Designing a nanobody against PqqD

The target is coenzyme PQQ synthesis protein D (PqqD) from Demequina, or possibly one domain of it. Its binding site spans several strands, their adjoining loops and neighboring helices.

Target sequence: MIPDDALVTATWDDLIERDGQALALSGNDVSLLSELATAAVLFCAEGDATVSAIAAHLEELFGAPEGADTSAAVREVLTTLQNRGVVSITG

Starting nanobody (VHH): EVQLVESGGGLVQPGGSLRLSCAASGFTSNTYLTAWFRQAPGKEREGVSGIVSTNGLTYYADSVKGRFTISSDNAKNTVYLQMNSLRPEDTAVYYCARLDLTGDVVTINGDDLYWGKGTLVTVSS

Folding the sequences together gives this model.
């Protein structure tokens, strides 16, 4: 499990955003991000951020969906983004 | 399963134009990413352009900006790449890929992208 204080760093080569949805380029991969994933990536782009800070930011923007654990959802998205070279998680 | 067919390649002189097509067979979801890649002889495959079906978000490699235009005709399940002002360095086999957005992230991996033979574009005097 990724710790709440793990640090998330932007590692994409290019990011193109429109209307809250982004394409991320990393090496030869092209990733289409949801609105939630886009907001997470944009938050990290302004400076390294902890998992808990990202989760708090996303909860502020989108609210906590009924029956959902925001931190668990955020960890899953961040792990996928790391596997695609969009972010790096250290901690 | 969706199958993709690239077409429209050929031999053109520098400064010429071609229009590539990426036709999908079958019905797909409303939201998808279509991207064009190319591979020149002796070089690694590189991304050229992409388009998101719903909001029209597009991407272009710096080397083709202003010369290439990507568009879609959702009624025909076809994505087009209009290539103008072609240069010898645009010579490559062009490939397309398409993924439906499910969940929060979908990725077209250009290194693993191989489907069919692609469509050859040759720009030469």
């Amino acid at each position: 499990m990724i710790p709440d204080d793990a640090l998330v760093t932007a590692t994409w080569d290019d990011l193109i955003e429109r209307d809250g949805q982004a394409l991320a380029l990393s090496g030869n991969d092209v990733s289409l991000l949801s609105e939630l994933a886009t907001a997470a990536v944009l938050f990290c782009a302004e400076g390294d951020a902890t998992v808990s800070a990202i989760a708090a930011h996303l909860e502020e923007l989108f609210g906590a969906p009924e029956g959902a654990d925001t931190s668990a959802a955020v960890r899953e998205v961040l792990t996928t983004l790391q596997n695609r070279g969009v972010v790096s998680i250290t901690g | 399963e969706v199958q993709l067919v690239e077409s429209g390649g050929g031999l053109v002189q520098p400064g010429g134009s071609l229009r590539l097509s990426c036709a999908a067979s079958g019905f797909t979801s409303n939201t998808y990413l279509t991207a064009w890649f190319r591979q020149a002889p002796g070089k690694e495959r590189e991304g050229v352009s992409g388009i998101v079906s719903t909001n029209g978000l597009t991407y272009y490699a710096d080397s083709v900006k202003g010369r290439f235009t990507i568009s879609s005709d959702n009624a025909k399940n076809t994505v087009y790449l209009q290539m103008n002002s072609l240069r010898p360095e645009d010579t490559a086999v062009y490939y397309c890929a398409r993924l439906d957005l499910t969940g929060d992230v979908v990725t077209i991996n250009g290194d693993d992208l191989y489907w069919g033979k692609g469509t050859l574009v040759t720009v030469s005097s």

Residues are numbered sequentially along each chain, with no antibody numbering scheme. All structures and outcomes here are computed, so every verdict rests on a prediction rather than an experiment. Each trial makes substitutions in the working design, the best nanobody so far, and is compared with it.

1. What do L57A in CDR2 and D111I in CDR3 do together? The calculation strongly disfavors them. L57 rests against the target's I16, E17, R18, A22 and L23, while D111 hydrogen-bonds to its N28. The variant has no reliable modelled pose. Alanine gives up nonpolar surface and isoleucine cannot form a side-chain hydrogen bond, so either could be responsible.

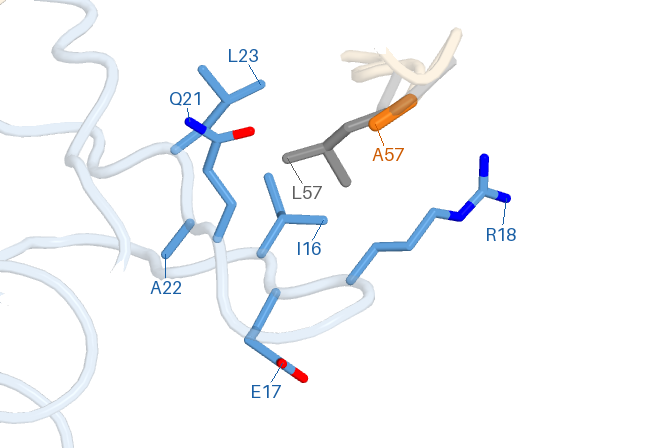
L57A is overlaid on the earlier pose, with the old side chain gray, the new one orange, and target residues including I16, R18 and L23 blue. In every panel, a dashed line is a polar contact in that particular model; the text counts only contacts that most of the models share.

2. How do V105M and G110D, both in CDR3, fare? The predicted effect is strongly negative. V105 lies against T80 and L81 on a target helix, and G110 makes a backbone hydrogen bond with the target's N28. The variant cannot be placed with confidence. Methionine may be too long, or aspartate may restrict a bend that glycine allows.

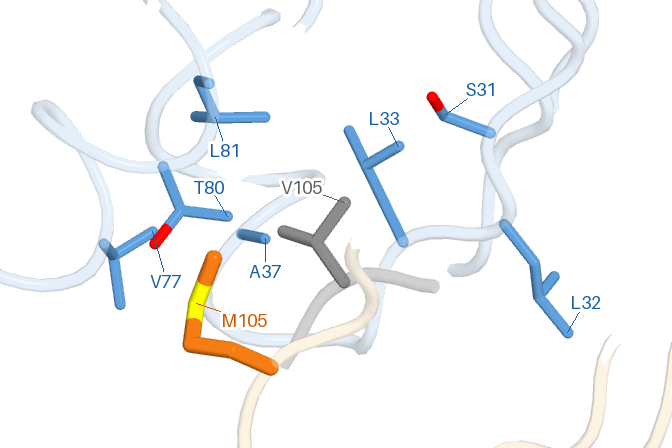
V105M is overlaid on the earlier pose near target residues V77, T80 and L81.

3. What follows from L33F in CDR1 with L57P in CDR2? The pair is expected to reduce affinity sharply. The binder's L33 touches the target's L23, V30 and L32, and no dependable pose emerges after the change. Phenylalanine could crowd that hydrophobic patch, while proline could distort CDR2 where it meets the target's I16 to R18.

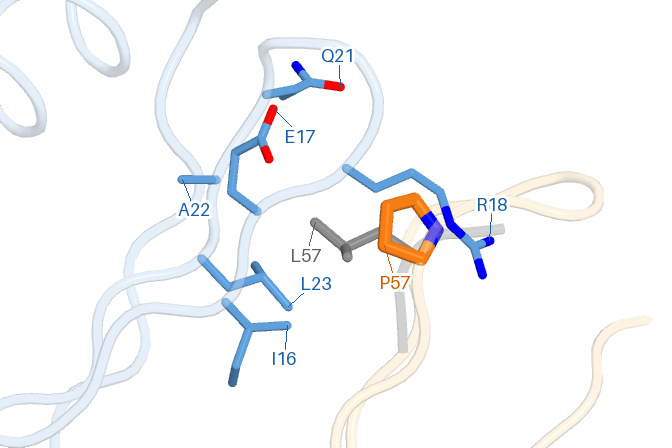
L57P is overlaid on the earlier pose beside target residues I16, E17, R18 and L23.

4. How does the design respond to L57Q in CDR2 and T107S in CDR3? This combination is heavily disfavored by the calculation. Glutamine puts a polar amide where leucine met the target's I16 and L23. Serine keeps a hydroxyl but drops the methyl of T107, which hydrogen-bonds to the target's S31 and R84. The resulting pose is uncertain, and the two effects cannot be separated here.

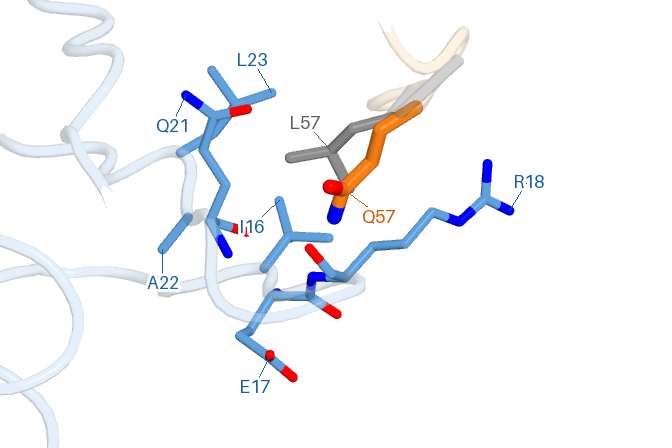
L57Q is overlaid on the earlier pose among target residues I16, R18, A22 and L23.

5. What does I108Y do in CDR3? Its predicted effect is negative. I108 pairs its backbone with that of V30 on a target strand. Tyrosine could in principle keep this bond, yet the variant has no trustworthy pose. Its broad, rigid ring may fit poorly beside the strand.

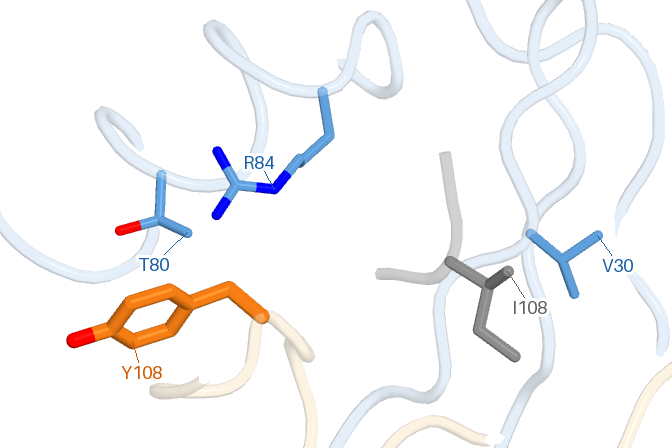
I108Y is overlaid on the earlier pose near target residues V30, T80 and R84.

6. What comes of V105W in CDR3? A large drop in affinity is expected. Valine sits against the target's T80 and L81, whereas the tryptophan variant finds no convincing placement. The space beside that helix is probably too tight for an indole ring.

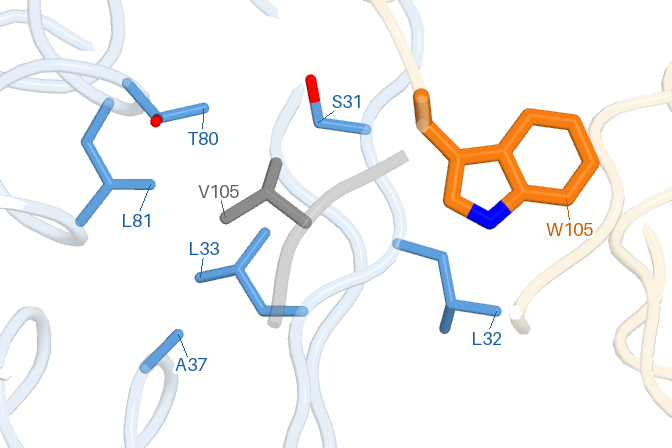
V105W is overlaid on the earlier pose near target residues L33, T80 and L81.

7. And V105L, at the same position? The calculation disfavors it by a wide margin. Leucine is hydrophobic and only one carbon larger than valine, but the modelled fit against the target's T80 and L81 gives way to an uncertain pose. Together with the methionine and tryptophan variants, this suggests a need for a short side chain, perhaps with the β-branching that suits an extended backbone.

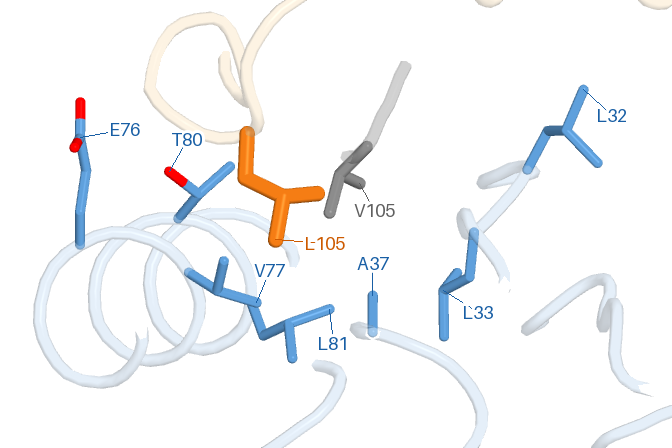
V105L is overlaid on the earlier pose beside target residues V77, T80 and L81.

8. What is the effect of G103P in CDR3? It is predicted to be strongly negative. G103 only grazes the target's S34, so lost contact hardly explains why the variant lacks a reliable pose. Proline may instead forbid a backbone shape that the neighboring binder residues need to reach the target.

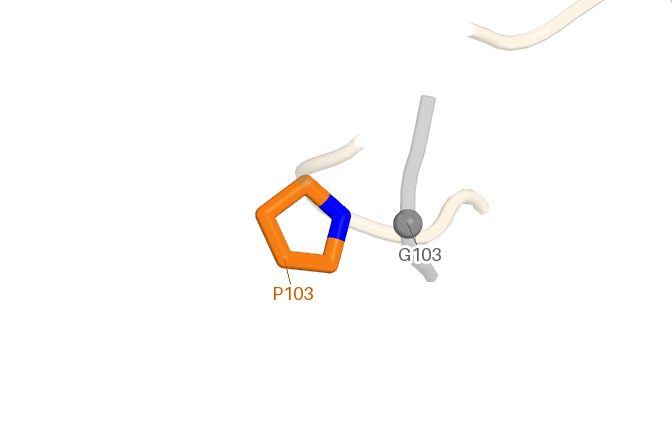
G103P is overlaid on the earlier pose, with no target residue near enough to be drawn.

9. How does L57W fare in CDR2? It is expected to reduce affinity greatly. Leucine nestles against the target's I16 to R18, A22 and L23, and with tryptophan the complex cannot be modelled with confidence. Since variants with smaller or polar residues here also fared poorly, the site may require leucine's shape as well as its hydrophobicity.

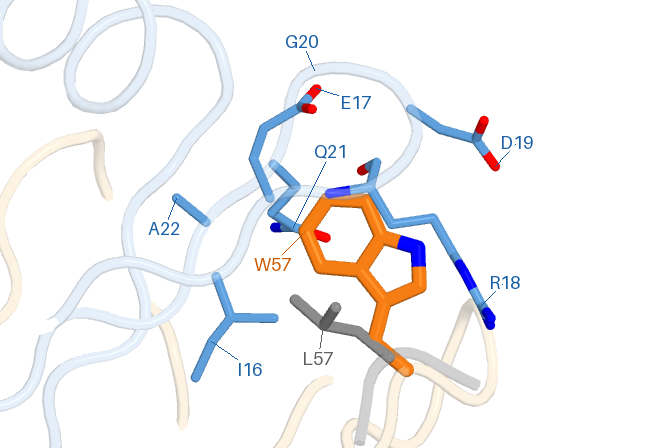
L57W is overlaid on the earlier pose near target residues I16, R18, D19 and Q21.

10. What happens with I108A in CDR3? The substitution is disfavored by the calculation. Alanine retains the backbone groups that bond to the target's V30, but the pose becomes doubtful. The side chain therefore seems to matter too, with alanine perhaps offering too little and tyrosine the wrong shape.

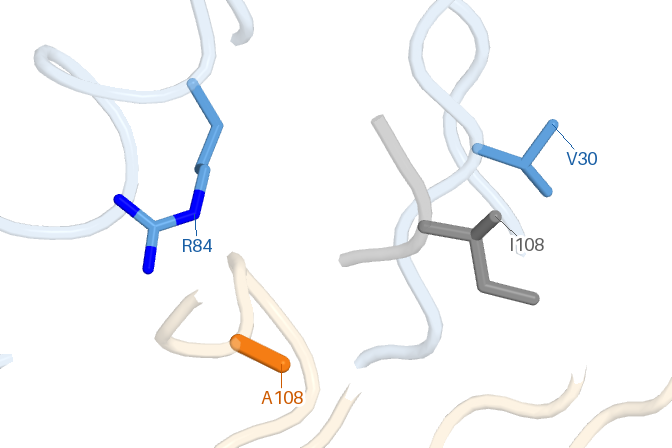
I108A is overlaid on the earlier pose near target residues V30 and R84.

11. What do D104N and I108M do together in CDR3? The predicted effect is positive, and the variant becomes the working design. N104 keeps aspartate's contacts with the target's S34 and V77 and adds a backbone hydrogen bond to S34. M108 keeps the backbone pairing with the target's V30 and now also leans against that residue, plausibly because methionine is long and flexible. Elsewhere, the binder's N55 gains a hydrogen bond to the backbone of Q21, while its L33, Y59 and G110 lose touch with the target's V30, I16 and N28, respectively. This trial alone cannot assign the credit.

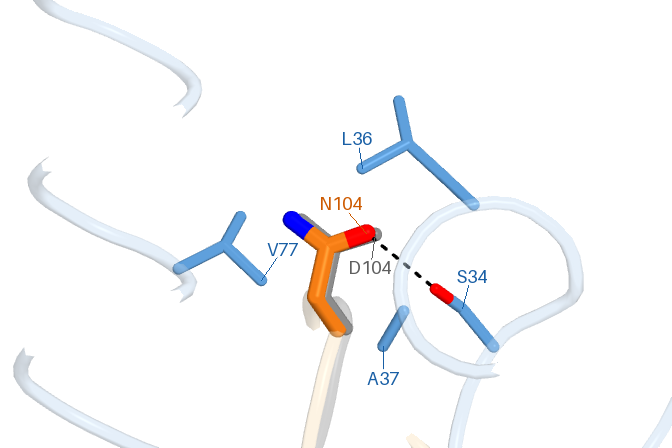
D104N is shown with target residues S34, L36, A37 and V77.

12. What does L57P do by itself in CDR2 of this working design? The calculation strongly disfavors it. Leucine's contacts along the target's I16 to R18 strand give way to an unreliable pose, this time with no second substitution involved. Proline probably both removes packing surface and constrains the loop.

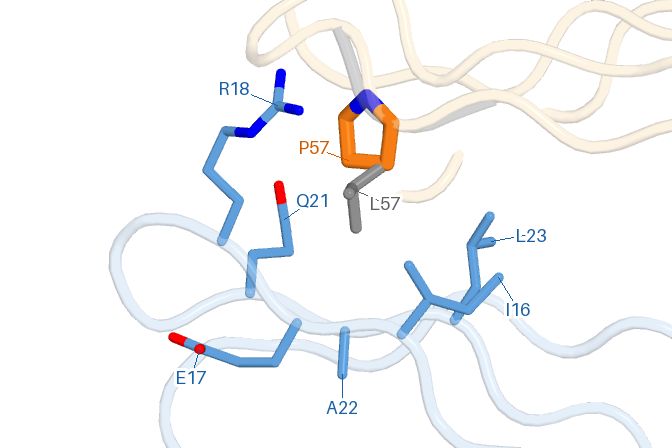
L57P is overlaid on the earlier pose next to target residues I16, R18, A22 and L23.

13. How do V106R and M108R play out in CDR3? Predicted affinity falls steeply. V106 and M108 pair their backbones with the target's L32 and V30, respectively, and rest against those same residues. No credible pose is found with the arginines. Long, charged side chains probably suit this hydrophobic strand poorly, and the target's R84 may repel them, though neither can be singled out.

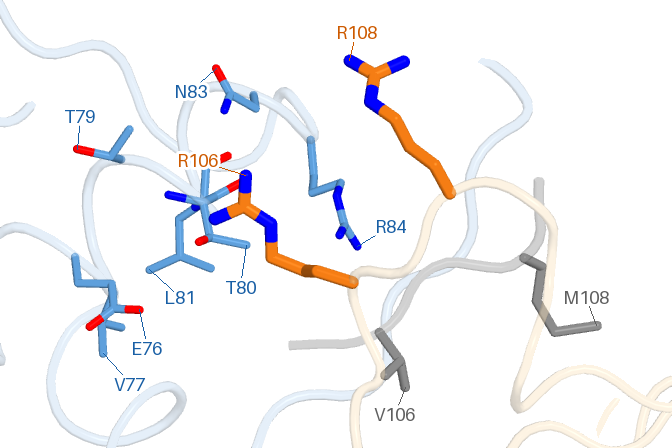
V106R and M108R are overlaid on the earlier pose near target residues V77, T80, L81 and R84.

14. What results from N104D with M108V in CDR3? The pair is expected to reduce affinity. D104 preserves the contacts with the target's S34 and V77, and V108 still bonds to and touches its V30. Farther away, the binder's N55 loses its hydrogen bond to the backbone of Q21. The local contacts do not explain the decline.

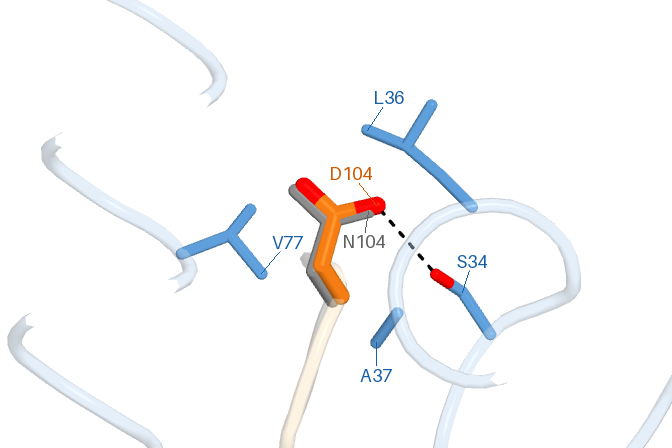
N104D is shown beside target residues S34, L36, A37 and V77.

15. What about N104D alone? The predicted effect is essentially neutral, and the working design keeps N104. Aspartate and asparagine have similar shapes and make the same contacts with the target's S34 and V77, so charge seems to matter little here. This points to methionine as the source of the gain in trial 11, and to its replacement by valine as the cause of the loss in trial 14.

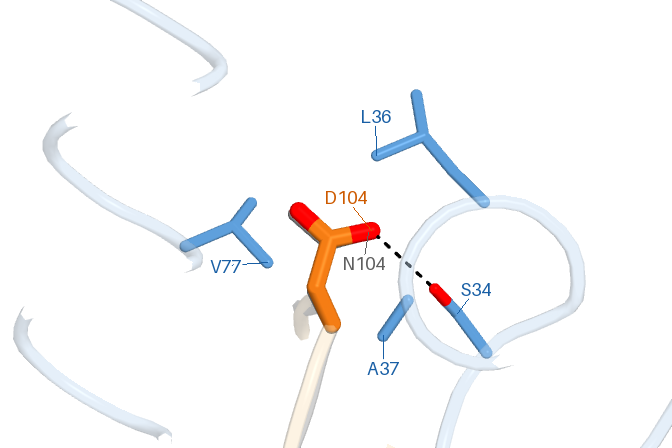
The single substitution N104D is shown with target residues S34, L36, A37 and V77.

16. How do L101P and N104G affect CDR3? They are strongly disfavored by the calculation. L101 contacts the target's L32 and S34, while N104 hydrogen-bonds to S34 and touches V77. The variant's placement is uncertain. Proline could bend the loop and glycine removes a hydrogen-bonding side chain, so either or both may be at fault.

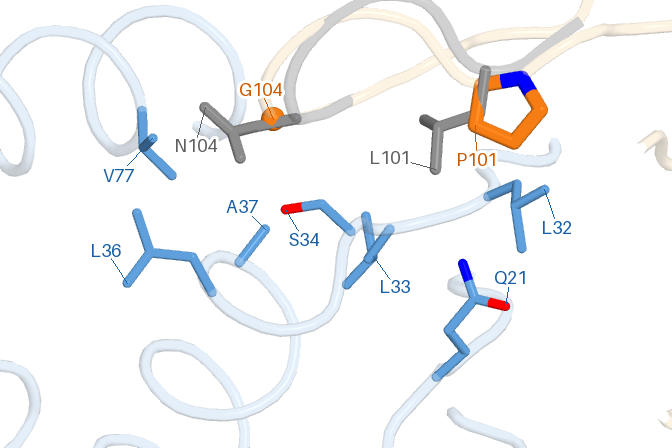
N104G and L101P are shown near target residues L32, S34 and V77.

17. What does T107S do on its own in CDR3? It is expected to enhance affinity greatly, and it joins the working design. Threonine hydrogen-bonds to the target's S31 and R84. Serine keeps the R84 bond and still touches S31, but now bonds to the target's D29. The backbones of the binder's M108 and N109 also gain hydrogen bonds to D29, and N109 gains one to the target's N28. Losing the methyl may let the loop settle more closely. This casts suspicion on L57Q in trial 4, although that trial used a different working design.

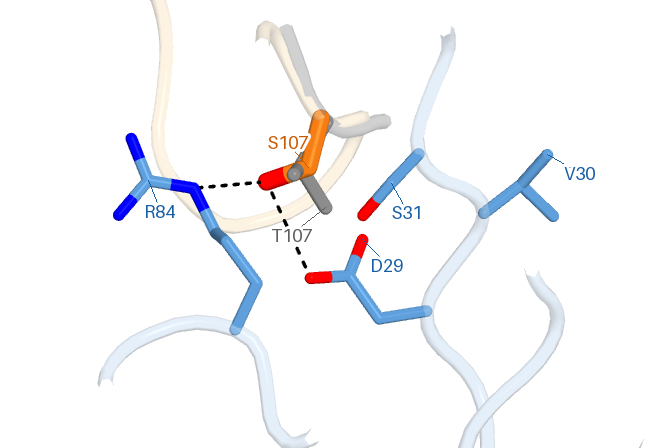
T107S is shown among target residues D29, V30, S31 and R84.

18. What is the outcome of N55Q and Y59F in CDR2? The predicted effect is large and negative. N55 hydrogen-bonds to the backbone of the target's R18 and Q21, and Y59 lies against its L23 and V30. The variant yields no dependable pose. Glutamine's extra carbon may misplace the amide, or the tyrosine hydroxyl may matter in a way the contacts do not show.

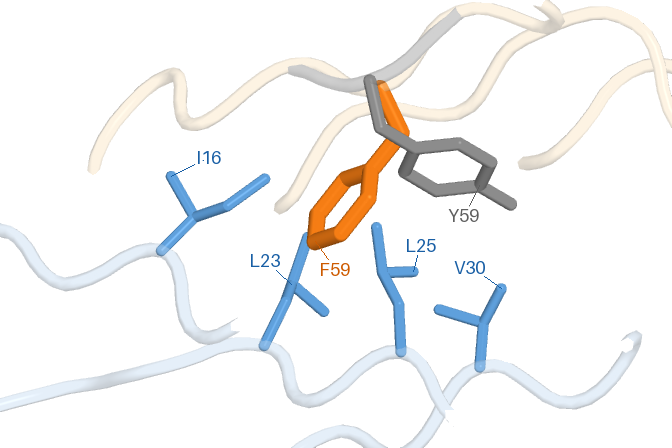
Y59F is overlaid on the earlier pose near target residues I16, L23, L25 and V30.

The best design overall comes from trial 17 and carries D104N, T107S and I108M. The calculation favors it strongly over the starting nanobody and places it on the target with confidence.

Final sequence: EVQLVESGGGLVQPGGSLRLSCAASGFTSNTYLTAWFRQAPGKEREGVSGIVSTNGLTYYADSVKGRFTISSDNAKNTVYLQMNSLRPEDTAVYYCARLDLTGNVVSMNGDDLYWGKGTLVTVSS

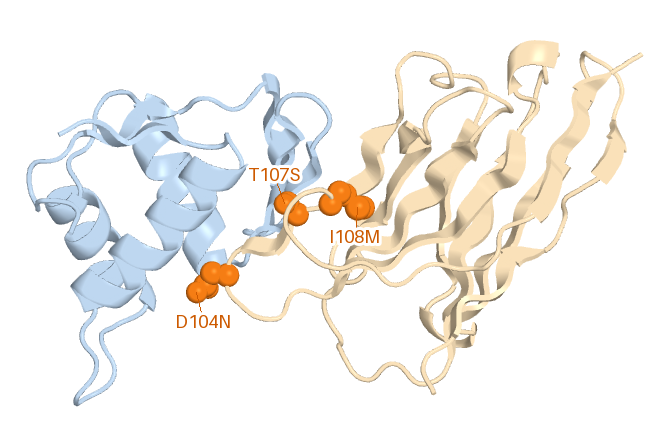
The whole final complex is shown with the target pale blue, the binder pale orange, and the side chains that differ from the start as orange spheres.

What does this target want from a binder? The predictions favor a CDR3 that runs along the target's D29 to S34, with backbone pairing at binder positions 104, 106 and 108. Position 104 takes asparagine or aspartate against the target's S34, and position 105 prefers compact valine against its T80 and L81. Valine at 106 covers the target's L32, serine at 107 bridges D29 and R84, and flexible, nonpolar methionine at 108 lies on V30. In the final model, the binder's N109 also bonds to the target's N28, and its D111 forms a salt bridge with R84.

In CDR2, the predictions favor keeping leucine at 57 against the target's I16 to R18. The binder's N55 and Y59 also carry contacts, though they were only changed together. The calculations argue against larger residues at 105, proline at 57 or 103, tryptophan at 57, alanine, valine or tyrosine at 108, and paired arginines at 106 and 108.